# Fitting an antibody Fv to a charged helical face of CsoR

This site posed the problem of covering a helical surface crowded with arginines, lysines and polar side chains, which need new partners when water is displaced, alongside small residues that offer little to grip. The target was the copper-sensing transcriptional repressor CsoR from Bacillota, and the binder was an antibody Fv. Nothing was tested at the bench, so all structures and binding effects were a model's predictions.

Target sequence: MSEKEALINRLRRIEGQIKGLQKMVEEEKYCSDILMQVSAVRSAVNNVGKLVLEEHLRKCIDLPQDEEERERAIKELTELIAKYSN

Starting design: VH: QVQLVQSGAEVKKPGSSVKVSCKASGYTFDYDSINWVRQAPGQGLEWMGEINLDRGTAYYNEKFKAKATITADKSTSTAYMELSSLRSEDTAVYYCARINYEVSPGMQYWGQGTTVTVSS VL: DIQMTQSPSSLSASVGDRVTITCRASQDVDIYLNWYQQKPGKAPKLLIYYAALLASGVPSRFSGSGSGTDFTFTISSLQPEDIATYFCQQANGDPWTFGGGTKVEIK

HC and LC mark the binder's heavy and light chains, and unprefixed residues belong to CsoR. Numbering is sequential along each chain and follows no antibody scheme.

## Trial 1

The starting design served as the first parent. The edit was HC Ser104 to Pro, at a CDR-H3 position with no lasting target contact. It was predicted to destabilize the complex and was dropped. No reliable binding pose emerged; proline may have restricted the loop's shape.

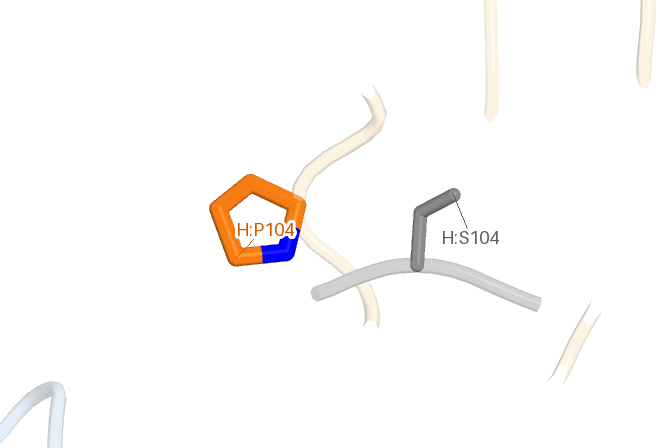
HC Ser104 to Pro is overlaid on the parent's pose, old side chain gray and new orange, with no target residue (blue in other close-ups) near enough to draw. Here and below, any dashes link polar atoms that lie close in one sampled model; only those that persist from model to model count as bonds in the text.

## Trial 2

HC Glu50 to Arg was paired with LC Asp30 to Tyr. The CDR-H2 glutamate had hydrogen-bonded to Asn9 and formed a salt bridge with Arg13, while the CDR-L1 aspartate had hydrogen-bonded to Ser43. The pair was predicted to be strongly deleterious and was discarded. The variant could not be placed confidently. Repulsion from Arg13 was a plausible cause, though neither edit was isolated.

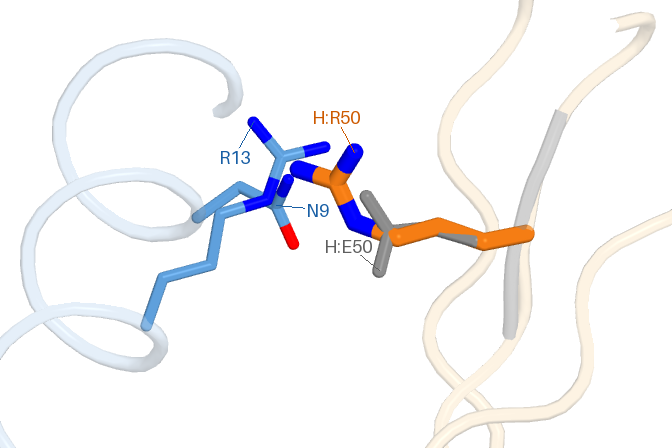
HC Glu50 to Arg is overlaid on the parent's pose beside Asn9 and Arg13.

## Trial 3

This trial combined HC Asn52 to Asp and HC Tyr59 to His in CDR-H2 with HC Tyr101 to Trp in CDR-H3. HC Asn52 had grazed Arg12, HC Tyr59 had rested on Ala6 and Asn9, and HC Tyr101 had lain against Arg13 and Gly16, hydrogen-bonding to the arginine. The set was predicted to stabilize the complex and became the parent.

HC Asp52 and the unedited HC Asp54 formed salt bridges with Arg12, and HC His59 touched Met1. HC Trp101 lost the hydrogen bond but covered Arg13 and Gln17. Charge pairing or the broader ring could have helped.

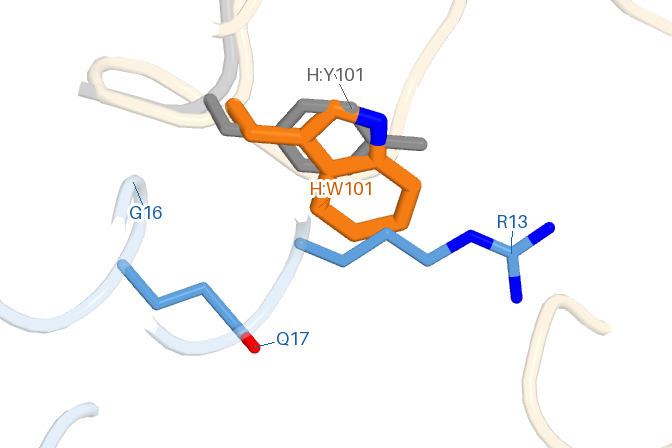
HC Tyr101 to Trp is shown with Arg13, Gly16 and Gln17.

## Trial 4

The edits were HC Asp52 to Glu, LC Tyr50 to Asn and LC Asp94 to Phe. HC Asp52 had paired with Arg12, LC Tyr50 had hydrogen-bonded to Gln17 and leaned on Gln37 and Ala40, and LC Asp94 had brushed Arg10. Together they were predicted to be deleterious, so the parent stayed. Without a dependable pose the cause was unclear, although removing the tyrosine ring may have cost packing.

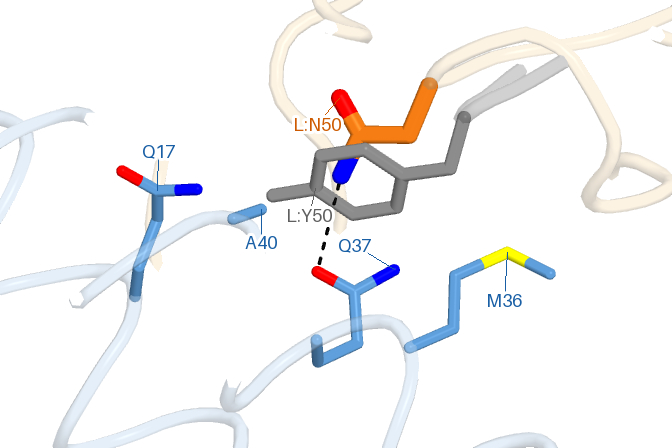
LC Tyr50 to Asn is shown with Gln17, Met36, Gln37 and Ala40.

## Trial 5

HC Asp52 to Phe replaced a salt-bridge partner of Arg12 with an aromatic ring. The edit was predicted to be beneficial and was carried forward.

The ring lay against Arg12 and Arg13. HC His59 moved from Met1 to Ala6 and Asn9, and HC Trp101 reached Gly16, while HC Tyr31 lost its hydrogen bond to Glu15 and LC Leu53 drew away from Met36. Arginine's flat head and aliphatic stem can pack well against rings, which probably outweighed an ion pair that HC Asp54 also supplied.

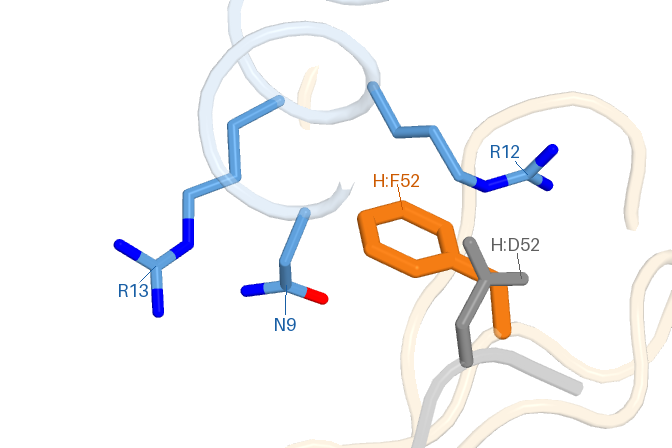
HC Asp52 to Phe is shown with Asn9, Arg12 and Arg13.

## Trial 6

HC Phe52 to Asp and HC His59 to Tyr came with HC Asn100 to Asp. The phenylalanine had covered Arg12 and Arg13, the histidine had touched Ala6 and Asn9, and the asparagine had no regular partner. The combination was predicted to destabilize the complex greatly and was set aside. No trustworthy pose resulted. Reversing trial 5 probably contributed, but the other edits' shares were unknown.

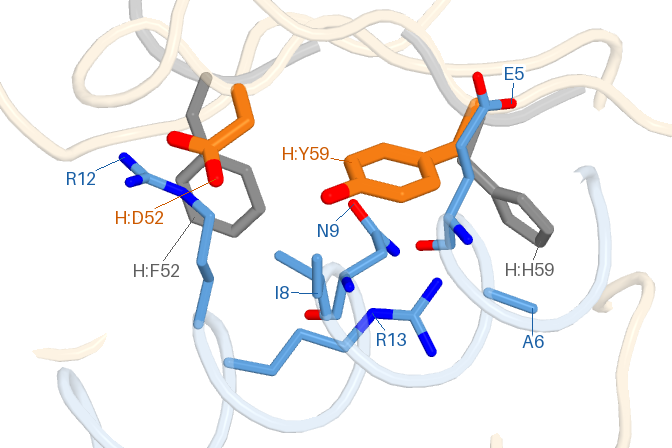
HC His59 to Tyr and HC Phe52 to Asp are overlaid on the parent's pose near Ala6, Asn9, Arg12 and Arg13.

## Trial 7

HC His59 to Tyr was joined by LC Leu53 to Lys in CDR-L2. The histidine had sat against Ala6 and Asn9, and the leucine had only skimmed Met36. This pair was predicted to stabilize the complex, giving a new parent.

HC Tyr59 kept the same partners, while LC Lys53 formed a salt bridge with Asp33. In CDR-L3, the unedited LC Asp94 gained salt bridges to Arg10 and Arg13. Better charge matching was a likely reason, though neither edit could be credited alone.

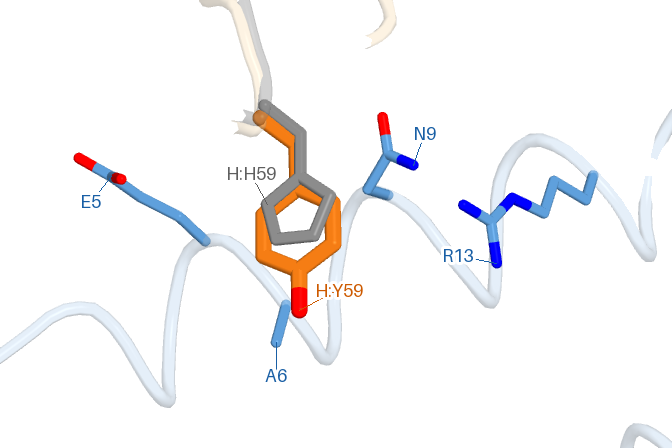
HC His59 to Tyr is shown with Glu5, Ala6, Asn9 and Arg13.

## Trial 8

HC Tyr31 to Met changed a CDR-H1 residue lying across Glu15, Gly16 and Lys19. It was predicted to be neutral and was not adopted. Methionine covered the same residues, suggesting that this patch needed bulk more than aromatic character.

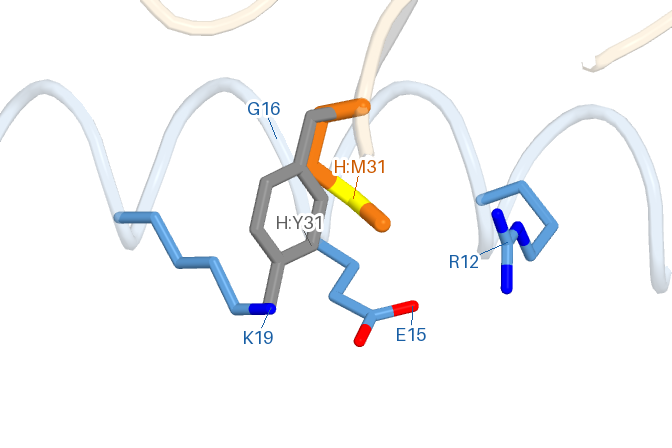
HC Tyr31 to Met is shown with Arg12, Glu15, Gly16 and Lys19.

## Trial 9

The edit was HC Trp101 to Tyr. Tryptophan had covered Arg13, Gly16 and Gln17, with a backbone-to-backbone hydrogen bond to Gln17. The predicted effect was neutral, and tryptophan stayed. Tyrosine touched Arg13 and Gly16 and hydrogen-bonded to Arg13, while HC Asp54 lost its bridge to Arg12 and HC Glu102 left Gly16. The two rings apparently offered comparable trades between coverage and polar bonding.

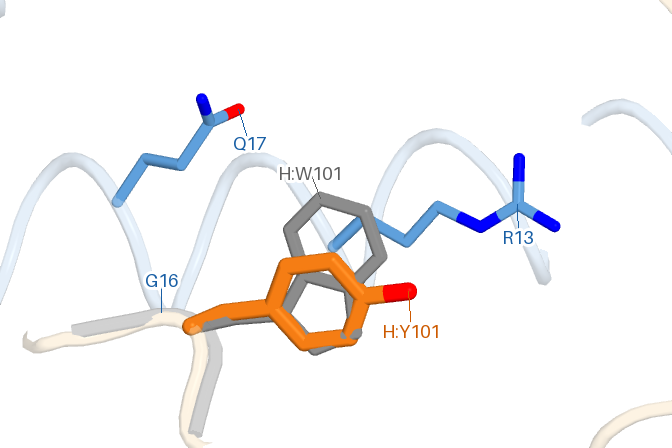
HC Trp101 to Tyr is shown with Arg13, Gly16 and Gln17.

## Trial 10

HC Ser104 to Pro, HC Gln108 to Ala and LC Asp94 to Thr were made together. Only the aspartate had consistently engaged CsoR, through salt bridges to Arg10 and Arg13. The set was predicted to be strongly deleterious and was not kept. Its pose was uncertain, but lost charge and an altered CDR-H3 could both have mattered.

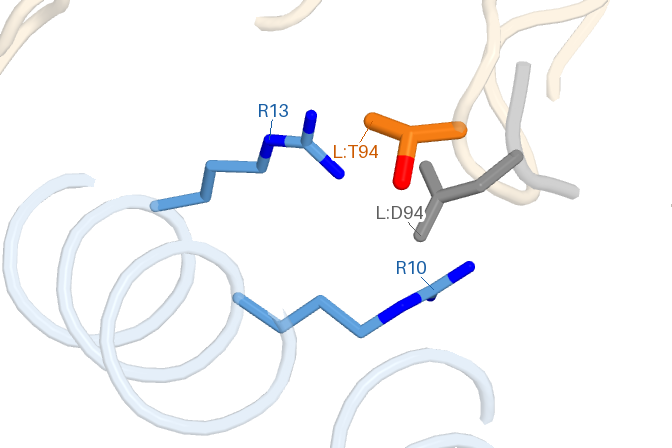
LC Asp94 to Thr is overlaid on the parent's pose beside Arg10 and Arg13.

## Trial 11

LC Asp94 to Thr was tried alone, replacing the partner of Arg10 and Arg13. It was predicted to destabilize the complex, and aspartate was retained. Threonine scarcely reached either arginine, and HC Trp101 left Gly16, although HC Tyr31 regained its bond to Glu15. An uncharged hydroxyl seemed a poor substitute for a carboxylate between these positive side chains.

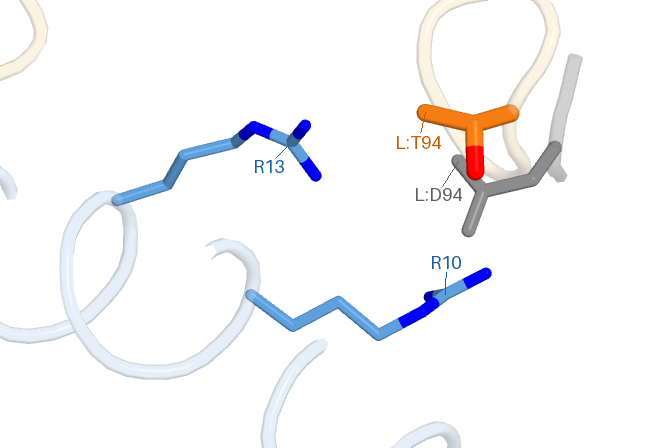
LC Asp94 to Thr is shown with Arg10 and Arg13.

## Trial 12

LC Tyr50 to Arg replaced a CDR-L2 residue that had hydrogen-bonded to Gln17 and Gln37 and rested on Met36 and Ala40. A large destabilization was predicted, and the edit was dropped.

Arginine made only glancing contact with Gln37 and Ala40. LC Tyr32 lost its bonds to Gln17 and the Ala40 backbone, and LC Asp30 slipped off Ser43. New contacts from HC Arg55 to Glu15 and LC Lys53 to Met36 did not compensate. The tyrosine probably helped seat the neighbouring light-chain residues.

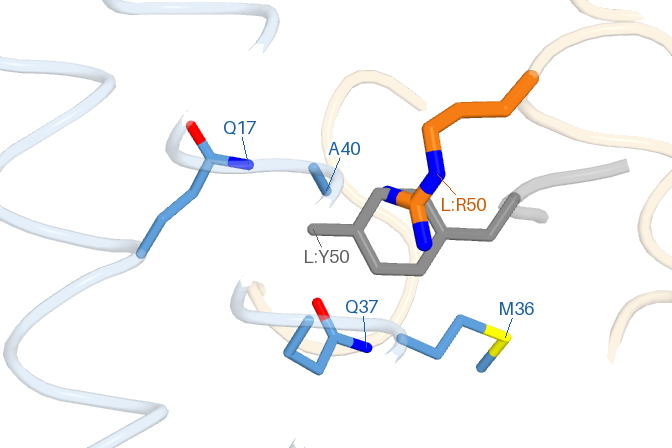
LC Tyr50 to Arg is shown with Gln17, Met36, Gln37 and Ala40.

## Trial 13

HC Asp54 to Gln removed a charge that had paired with Arg12. It was predicted to be neutral, leaving the parent unchanged. Glutamine found no lasting partner, so the bridge probably added little, perhaps because water competed for both charges.

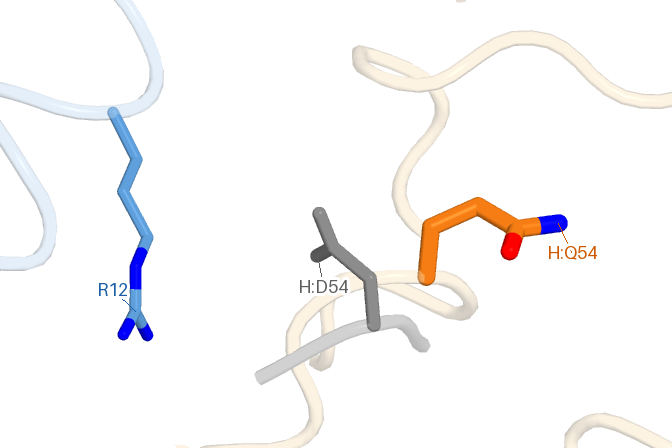
HC Asp54 to Gln is shown with Arg12.

## Trial 14

HC Trp101 to Tyr was combined with HC Val103 to Asn. Tryptophan had spanned Arg13, Gly16 and Gln17, whereas valine had no persistent target contact. The pair was predicted to be highly deleterious and was discarded.

Tyrosine made the same contacts as in trial 9, and asparagine held none steadily, so contacts did not explain the result. Since tyrosine alone had been neutral, asparagine was implicated, at least in this pairing, possibly through loop shape.

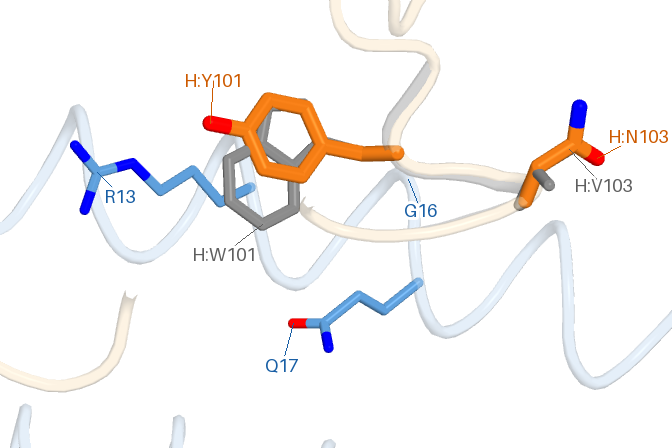
HC Trp101 to Tyr and HC Val103 to Asn are shown with Arg13, Gly16 and Gln17.

## Trial 15

The edits were HC Trp101 to Tyr, HC Gln108 to Ala and LC Asp94 to Thr. Tryptophan had covered Arg13, Gly16 and Gln17, glutamine had no regular partner, and aspartate had bridged Arg10 and Arg13. They were predicted to destabilize the complex severely, and none was kept.

Tyrosine bonded to Arg13 and kept the backbone link to Gln17, but threonine only grazed the arginines. HC Phe52 also left Arg13. The missing carboxylate probably explained part of the loss, which exceeded that of trial 11.

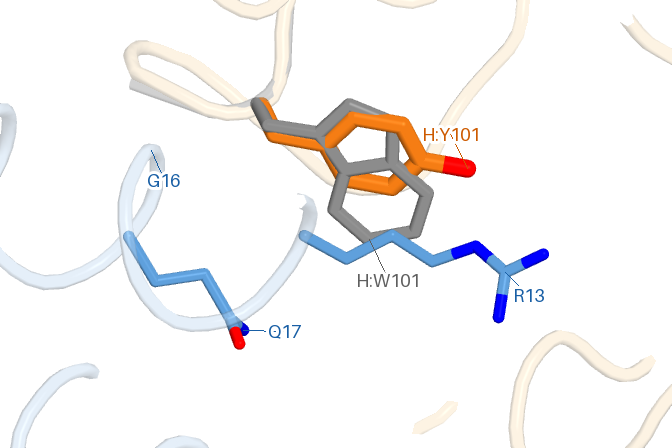
HC Trp101 to Tyr is shown beside Arg13, Gly16 and Gln17.

## Trial 16

HC Ser104 to Pro accompanied LC Asp94 to Thr. Serine had lacked a steady partner, and aspartate had paired with Arg10 and Arg13. The variant was predicted to be strongly deleterious and was set aside.

Proline brushed Gln37, threonine hydrogen-bonded to Arg10, and both LC Tyr32 and LC Tyr50 lost their bonds to Gln17. Each edit had been unfavorable alone, though proline on an earlier parent, so their costs probably accumulated.

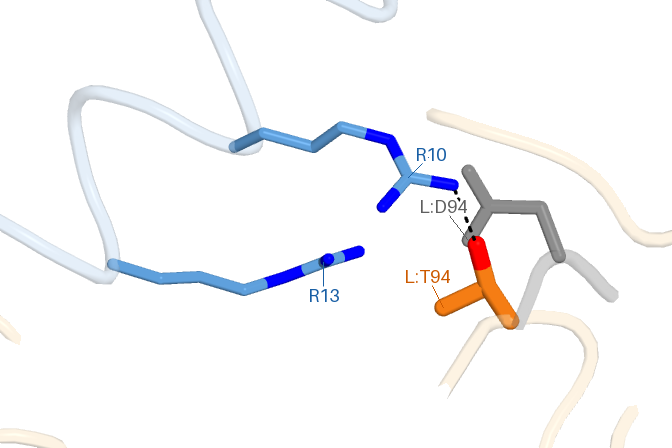
LC Asp94 to Thr is shown beside Arg10 and Arg13.

## Trial 17

This trial joined HC Trp101 to Tyr, HC Ser104 to Pro and LC Asp94 to Thr. In the parent, tryptophan lay on Arg13, Gly16 and Gln17, serine had no lasting contact, and aspartate bridged Arg10 and Arg13. The set was predicted to destabilize the complex greatly and was not adopted.

Tyrosine packed against Arg13 and Gly16, proline skimmed Gln37, and threonine bonded to Arg10. Among other shifts, HC Glu50 lost its bond to Asn9. The ring swap apparently could not offset the liabilities seen in trial 16.

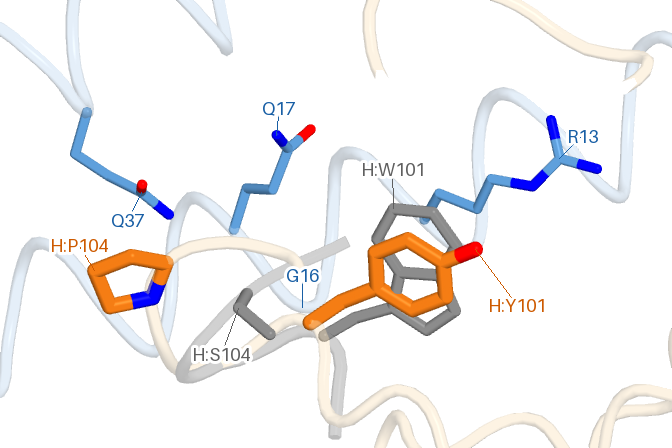
HC Trp101 to Tyr and HC Ser104 to Pro are shown with Arg13, Gly16, Gln17 and Gln37.

## The resulting design and what the predictions favor

The best design came from trial 7. Its net edits were HC Asn52 to Phe, HC Tyr101 to Trp and LC Leu53 to Lys. It was predicted to form a far more favorable complex than the start, with moderate confidence in the modelled interface.

Final design: VH: QVQLVQSGAEVKKPGSSVKVSCKASGYTFDYDSINWVRQAPGQGLEWMGEIFLDRGTAYYNEKFKAKATITADKSTSTAYMELSSLRSEDTAVYYCARINWEVSPGMQYWGQGTTVTVSS VL: DIQMTQSPSSLSASVGDRVTITCRASQDVDIYLNWYQQKPGKAPKLLIYYAAKLASGVPSRFSGSGSGTDFTFTISSLQPEDIATYFCQQANGDPWTFGGGTKVEIK

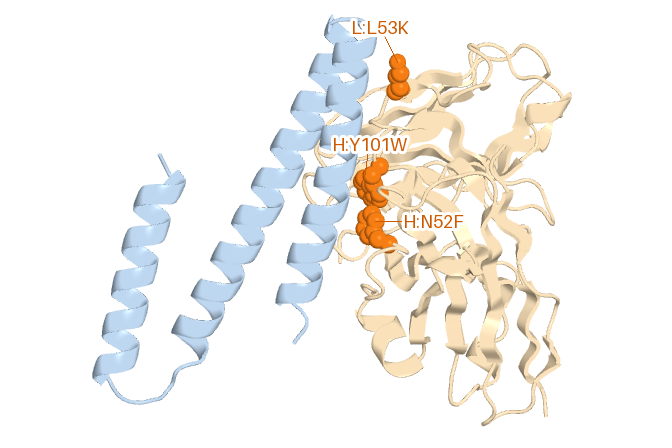
The whole final complex is shown with CsoR pale blue, the binder pale orange and side chains that differ from the start as orange spheres.

Around the target's arginines, the predictions favored a mixture of rings and acids: phenylalanine at HC 52 against Arg12 and Arg13, tryptophan or tyrosine at HC 101, and aspartate at LC 94 between Arg10 and Arg13. They also favored LC Tyr50, which bonded to Gln17 and covered Ala40 alongside LC Tyr32. HC Glu50 opposite Arg13 and LC Lys53 opposite Asp33 were supported only by combined edits. HC 31 tolerated methionine, and HC 54 tolerated glutamine.

The predictions argued against arginine at LC 50, removal of the charge at LC 94 and, less directly, arginine at HC 50. They also disfavored proline at HC 104 and probably asparagine at HC 103, suggesting that CDR-H3 residues can matter even without a steady hold on CsoR.